# Substitutions in a minibinder against 6-carboxy-5,6,7,8-tetrahydropterin synthase

The starting design was an 80-residue helical minibinder that rested its second and third helices against bacterial 6-carboxy-5,6,7,8-tetrahydropterin synthase. All structures and binding effects described here were predicted by computer, not measured.

Target sequence: MFELMVETSFSAAHRLKVGNKKCENLHGHNWKVQLFLSANELNKAGIVLDFKEAKRRLKKVAEPLDHSYLNELPFFKKIGPTSENIAGYLYQKLKVLFAKNKKIKINKVTVWESEGSTASYFS

Starting binder: GVKLSKKEIKKIRKKLEKMKGNDEAFVNLAAFILKNSGGKISSKEFRKVAKSQSAESMIKLIQKYLKSKKFLKKLLKKVQ

Computed backbone of the complex, before any changes:
């Protein structure tokens, strides 16, 4: 089994109203996003997938979040834009883009809210 | 909205020019204006202004939406 990781980033603002007053502040982060892929087989070129193509798909699903106020995006109006829910959102969008790659599994999507603080969504 | 003097605009513009290239800083500044807004900033306008990194666009956002000049001191701290 082989595993690949590609990453990108985006900058966005969010407000979380659940919990204490510190979580109610509206503020922005630079978010890092990591996509982990696996496969049991290599293609004829000896790779799982071209890293440029994997990164292109990751950037495509992250682009609508970039420079946005996440709370006003349709997906986040009811479930709030926590790092956990951002990871879940990105995973679901990537699942669509990888649907034709039947030999490739999306293992997880990891979102870094800051250095040392991550949330992941697993299959 | 607020009316800004020529002196206030010059000070804000100078600080915003030093911020160019800092995506997080512009997103945070737009978020501050939204938080202290006398009206609603649309998602489209928020993204357009934050992504532009234009001092002129951000000054217009301040003038249109900032609730009161009492927030100007805190706003200037955000641009540092």
């Amino acid at each position: 089994m082989f595993e690949l990781m590609v990453e990108t980033s985006f900058s966005a603002a969010h407000r979380l109203k659940v919990g204490n007053k510190k979580c109610e502040n509206l503020h922005g982060h630079n978010w890092k996003v990591q996509l982990f892929l696996s496969a049991n087989e290599l293609n004829k070129a000896g790779i799982v997938l071209d890293f440029k193509e994997a990164k292109r798909r990751l950037k495509k699903v992250a682009e609508p979040l970039d420079h946005s106020y996440l709370n006003e995006l349709p997906f986040f109006k009811k479930i709030g834009p926590t790092s956990e829910n951002i990871a879940g959102y990105l995973y679901q969008k990537l699942k669509v883009l990888f649907a034709k790659n039947k030999k490739i599994k999306i293992n997880k999507v990891t979102v870094w809210e800051s250095e040392g603080s991550t949330a992941s969504y697993f299959s | 909205g607020v009316k800004l003097s020529k002196k206030e605009i010059k000070k804000i513009r100078k600080k915003l020019e030093k911020m160019k290239g800092n995506d997080e800083a512009f997103v945070n500044l737009a978020a501050f204006i939204l938080k202290n807004s006398g009206g609603k900033i649309s998602s489209k306008e928020f993204r357009k202004v934050a992504k532009s990194q234009s001092a002129e666009s951000m000054i217009k956002l301040i003038q249109k939406y900032l609730k009161s000049k009492k927030f100007l001191k805190k706003l200037l701290k955000k641009v540092q």

Binder helix 2 lay across the target's strands at S11–A13 and L26–N30. Helix 3 faced the target's D66–Y69 loop, with binder R47 and K51 forming salt bridges to target E63. Both helices touched target H67. Each mutant was made from, and compared with, the best design so far, called the incumbent. Substitutions always refer to the binder.

## F46L

The F46L mutant ranked lower than the starting design. In helix 3, phenylalanine had packed against target S68 and Y69, whereas leucine reached only Y69. Helix 2 also lost a hydrogen bond to target N30 and contact with target L26. The smaller side chain probably covered the loop less well.

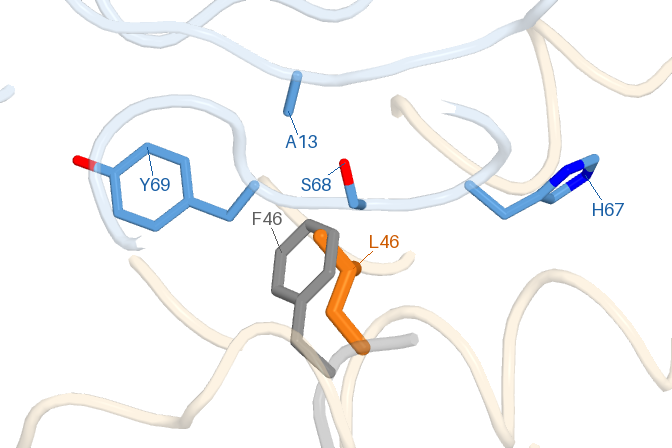
F46L beside target H67, S68 and Y69, with the old side chain in gray, the new one in orange and target residues in blue. In every panel, a dashed line is a polar contact in that particular model; the description keeps to bonds found in a majority of the models.

## E24A

E24A ranked higher and became the incumbent. This helix 2 glutamate had touched target H29 and N30 and hydrogen-bonded to the N30 backbone. Alanine lay against target G28 and H29 and bonded to N30 through its own backbone, suggesting that a short side chain fitted the strand better. Other contacts shifted: binder A31 gained target Y69, N28 lost its hydrogen bond to target G28, and K35 approached the like-charged target R15.

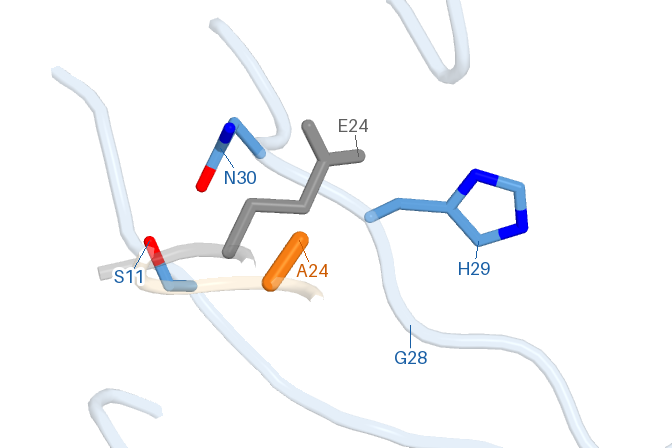
E24A with target G28, H29 and N30.

## D23G

With D23G, the design ranked far lower. The helix 2 aspartate had both packed against and hydrogen-bonded to target H67. Glycine made backbone hydrogen bonds to target S11 and H67 but offered no packing, and binder A24 left target G28 and H29. Losing the carboxylate and making the helix more flexible may both have hurt.

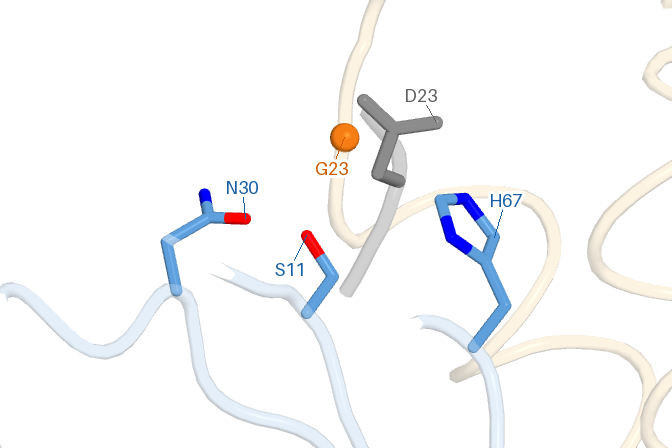
D23G near target S11, N30 and H67.

## A50H

A50H fell far below the incumbent. Alanine in helix 3 had sat against target H67, and with histidine no reliable binding arrangement emerged. There was probably too little room for a second ring.

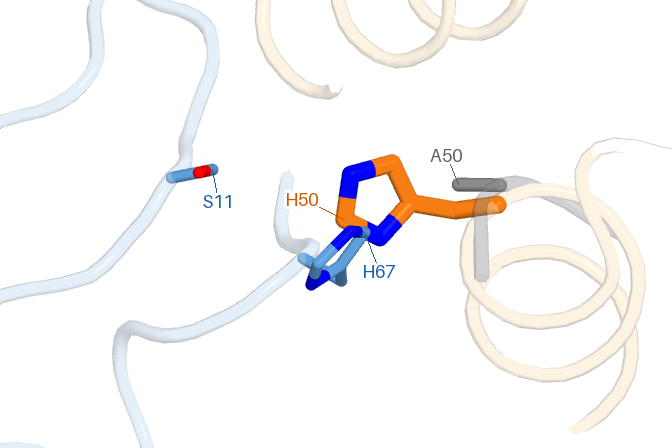
A50H laid onto the earlier design's pose, with target S11 and H67.

## F46H

The F46H mutant ranked lower. Like leucine, histidine kept target Y69 but lost S68, although binder R47 picked up S68 and a salt bridge to target E63. Aromaticity alone seemed insufficient, and phenylalanine's larger, nonpolar ring apparently suited the loop best of the three.

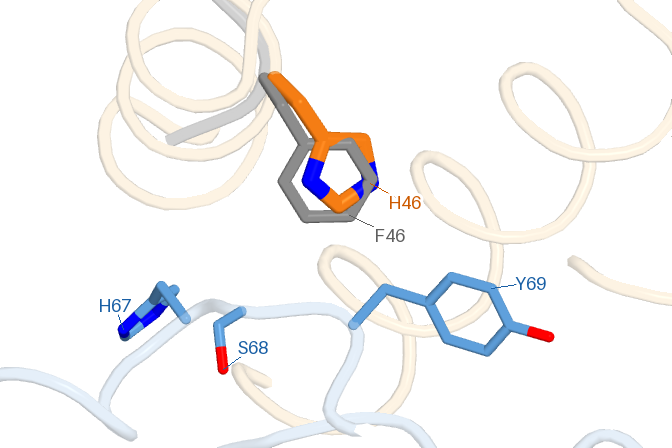
F46H with target H67, S68 and Y69.

## V27N

V27N dropped the design far down the ranking. Valine in helix 2 had nestled against target A12 and H67, but the asparagine mutant could not be placed with confidence. An amide may have been costly to bury where a compact hydrocarbon had fitted.

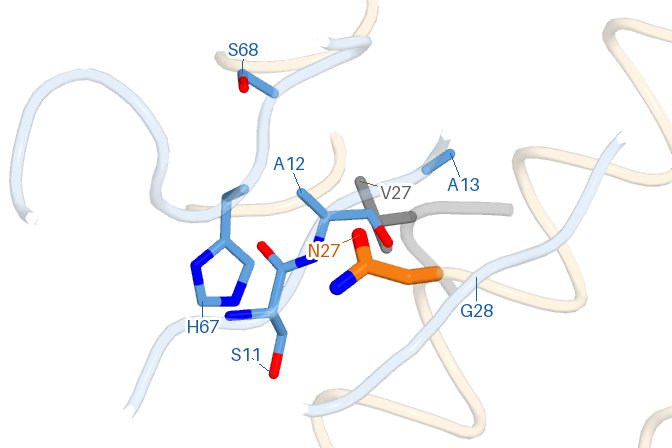
V27N among target S11–A13, G28, H67 and S68.

## A31Q

A31Q also ranked far lower. One helical turn beyond V27, alanine had touched target L26 and Y69. Glutamine left the complex without a dependable model, plausibly because it was too long and polar for the space beside these hydrophobic side chains.

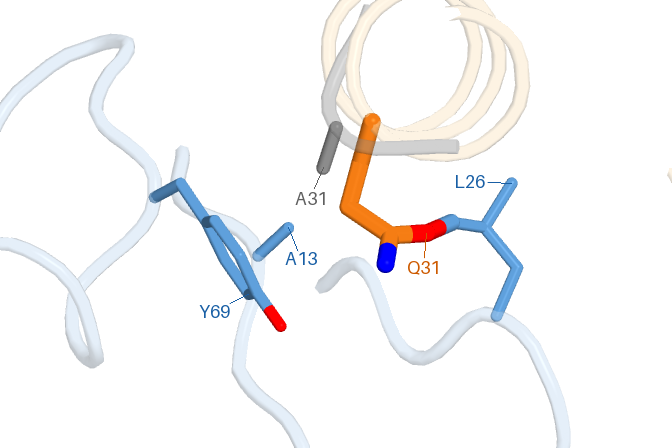
A31Q with target A13, L26 and Y69.

## N28I/N36A

Together, N28I and N36A ranked lower. In helix 2, isoleucine touched target H27 and G28 just as asparagine had, and position 36 made no persistent contact in either form. Binder V27 gained target S11, and F46 gained target H67. These contacts did not explain the decline, and neither substitution was tested alone.

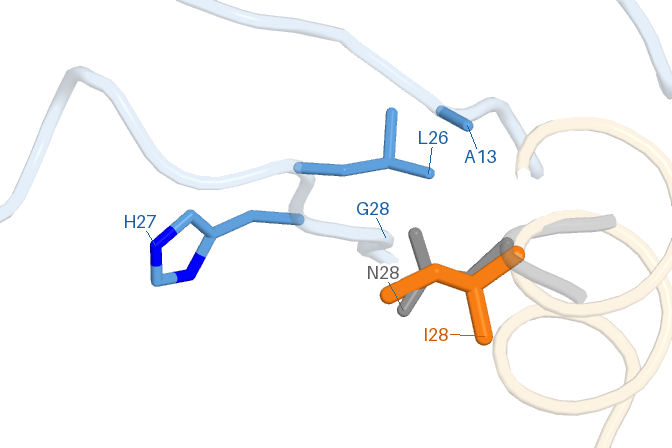
N28I beside target A13, L26, H27 and G28.

## K51R

K51R ranked far below the incumbent. In helix 3, arginine preserved lysine's packing on target H67 and added a salt bridge to target E63, while binder A24 lost target G28. So large a drop was not evident from the contacts: an extra ion pair did not guarantee a better design.

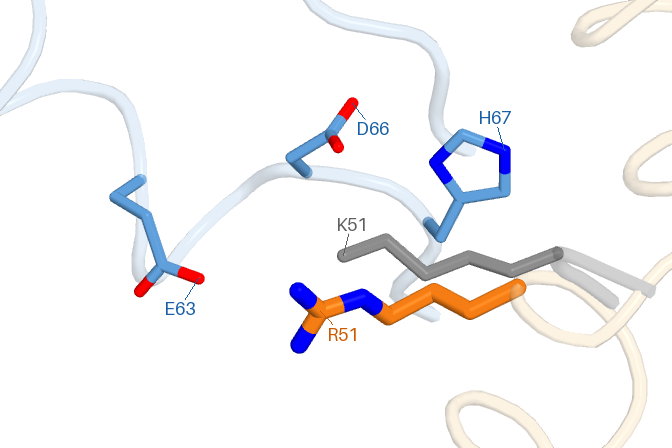
K51R with target E63, D66 and H67.

## R47P

The ranking was far lower for R47P. In the incumbent, this helix 3 arginine hydrogen-bonded to the backbone of target P64 and D66 and packed against H67. Proline merely grazed H67, and binder D23, A24 and K78 lost their hydrogen bonds to the target too. Proline cannot donate hydrogen bonds and may also have distorted the helix.

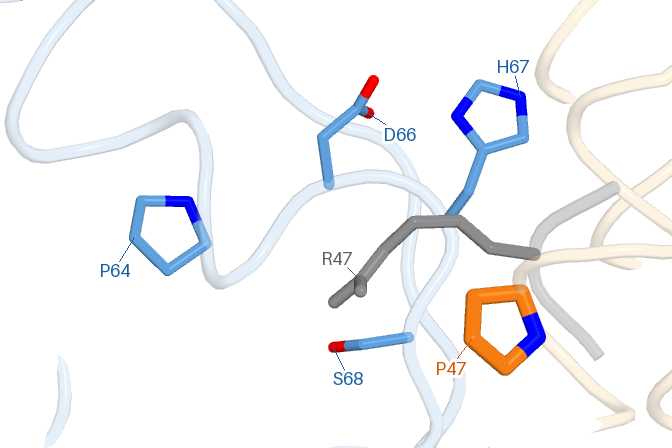
R47P near target P64, D66, H67 and S68.

## K51S

The K51S mutant ranked far lower. Serine still touched target H67, but helix 2 lost its links to target N30 and H27, and binder K35 left target Y69. Since arginine had also fared badly, lysine's particular shape may have mattered beyond its charge.

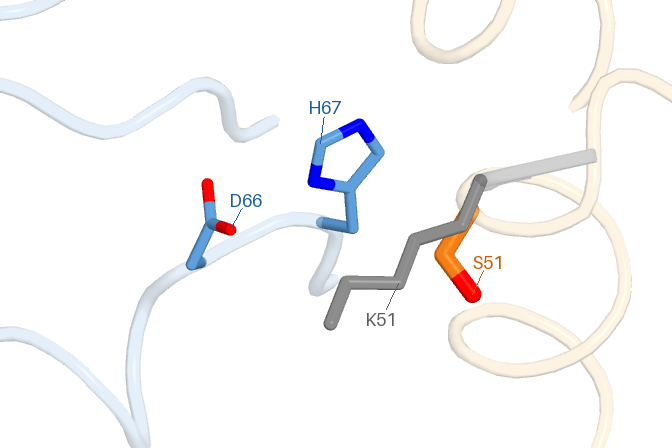
K51S with target D66 and H67.

## A50I/K51M

Combining A50I with K51M gave a far lower ranking. Both original helix 3 residues had rested on target H67, whereas the mutant's placement was uncertain. Crowding at 50 would agree with A50H, but single substitutions at 51 had been damaging too, so either could have been responsible.

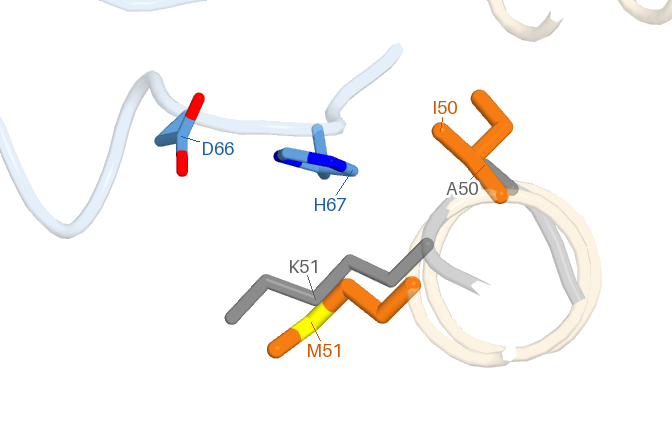
A50I/K51M beside target D66 and H67.

## R47L

R47L ranked far lower as well. No convincing complex was predicted once leucine replaced the arginine that had bonded to target P64 and D66. Because leucine suits helices, this suggested that the loss of arginine's reach and hydrogen-bond donors was enough to do harm, even without proline's distortion.

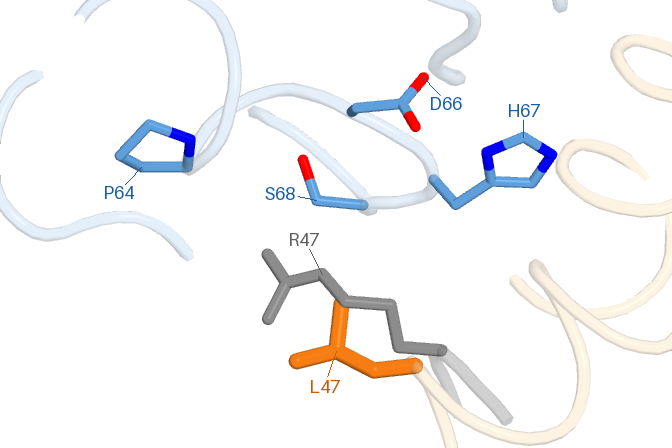
R47L laid onto the earlier design's pose, with target P64, D66, H67 and S68.

## G39E/K78A

The G39E/K78A pair ranked far lower. Loop position 39 had no lasting target contact before or after. In helix 5, alanine removed lysine's hydrogen bond to the backbone of target L26, and binder D23 lost its bond to target H67. Either those losses or the replacement of a flexible loop glycine could have contributed.

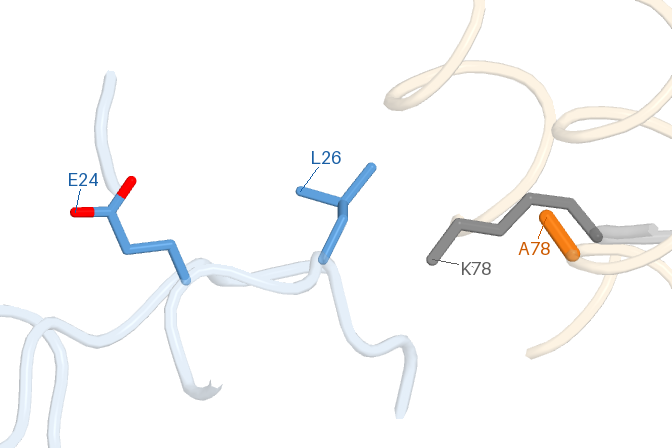
K78A with target E24 and L26.

## N22Y/K35W

N22Y/K35W placed far lower than the incumbent. Loop position 22 lost its marginal contact with target N30. In helix 2, tryptophan removed the like-charge pairing with target R15 and still packed against it, but gave up lysine's contact with target Y69. Any relief of repulsion was apparently outweighed, though by which substitution remained unclear.

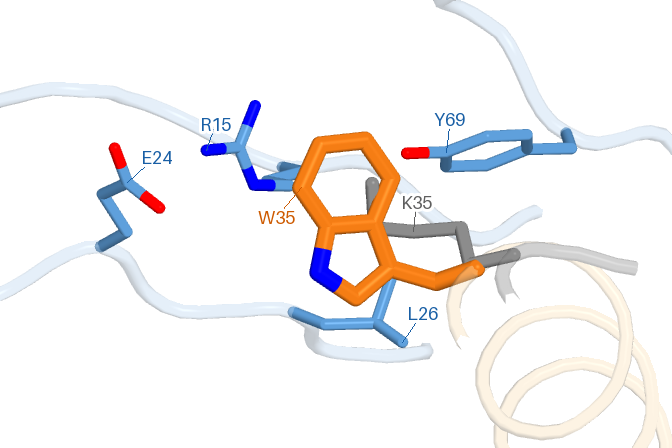
K35W near target R15, E24, L26 and Y69.

## F32L/K51R

F32L/K51R ranked about level with the incumbent, which was retained. In helix 2, leucine packed against target L26, which phenylalanine had only brushed. R51 kept target H67 and formed salt bridges to target E63 and D66, while binder K78 lost its bond to target L26. Because K51R alone had ranked far lower, F32L seemed to compensate in this pairing.

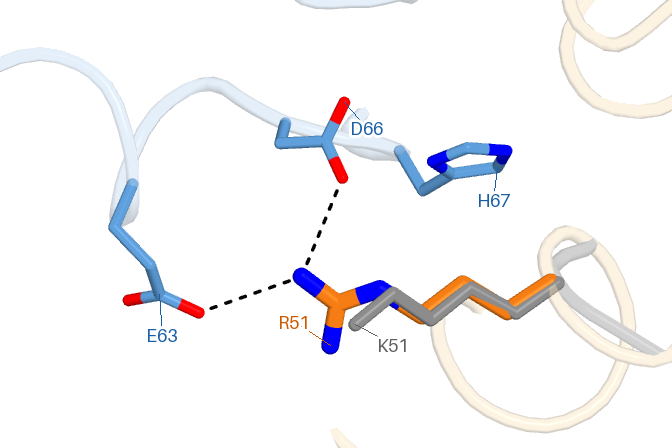
K51R with target E63, D66 and H67.

## N22D/N28F

The N22D/N28F mutant ranked higher, and both substitutions joined E24A in the new incumbent. Aspartate at 22, like asparagine, scarcely reached target N30. Position 28 moved from target H27 and G28 to L26 and H27. Binder F32 also settled against target L26, although K78 lost its hydrogen bond there. Two rings covering that leucine offered a plausible explanation, but aspartate just ahead of helix 2 might also have stabilized the helix, and the effects were not separated.

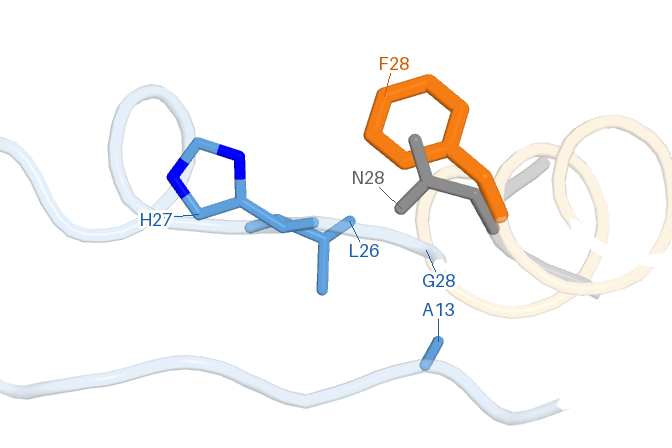
N28F beside target A13, L26, H27 and G28.

## S43R

S43R ranked higher and was carried forward. The helix 3 serine had made no consistent target contact, whereas arginine hydrogen-bonded to target S68 and the backbone of P64. Binder R47 shifted its bond from the backbone of target P64 to that of E63 and regained a salt bridge with E63. The longer side chain appeared to let two arginines share this polar stretch.

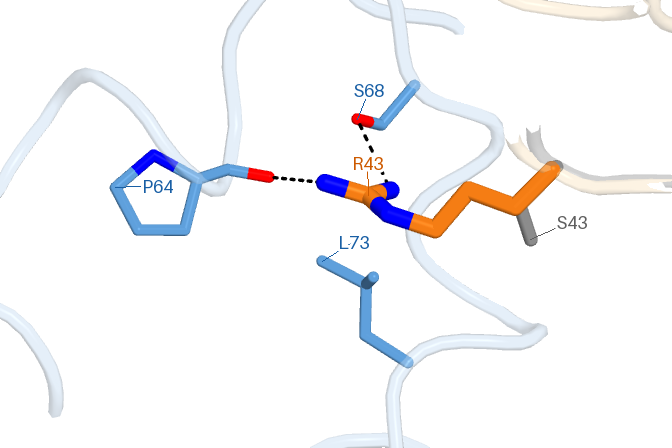
S43R with target P64, S68 and L73.

## The final design

The best design overall carried N22D/E24A/N28F/S43R. It ranked far higher than the start, and its interface was predicted with confidence.

Final binder: GVKLSKKEIKKIRKKLEKMKGDDAAFVFLAAFILKNSGGKISRKEFRKVAKSQSAESMIKLIQKYLKSKKFLKKLLKKVQ

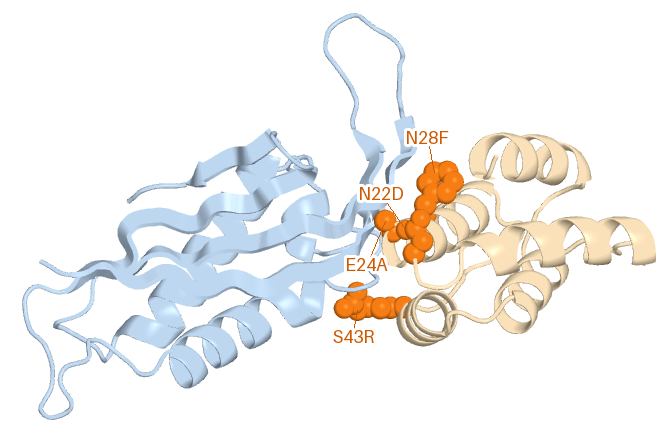
The final complex, with the target in pale blue, the binder in pale orange and side chains that differ from the start as orange spheres.

## What the predictions favored

The predictions favored a close fit around target H67, with binder D23 supplying a hydrogen bond and V27, A50 and K51 supplying packing. Small nonpolar residues suited binder positions 24, against target G28 and H29, and 31, against target L26 and Y69. Phenylalanine was preferred at binder 46, over target S68 and Y69. The best design also covered target L26 with F28 and F32, though F28 was never assessed alone, and touched target Y69 with L34 and K35.

Along target E63–S68, the predictions favored long, positively charged hydrogen-bond donors, namely arginines at binder 43 and 47 that reached the target's backbone. At 51, lysine remained the safest choice.

The changes to avoid were larger or more polar side chains at binder 27, 31 and 50, glycine at 23, smaller residues at 46, and loss of arginine at 47. An added salt bridge alone was no assurance of stronger predicted binding.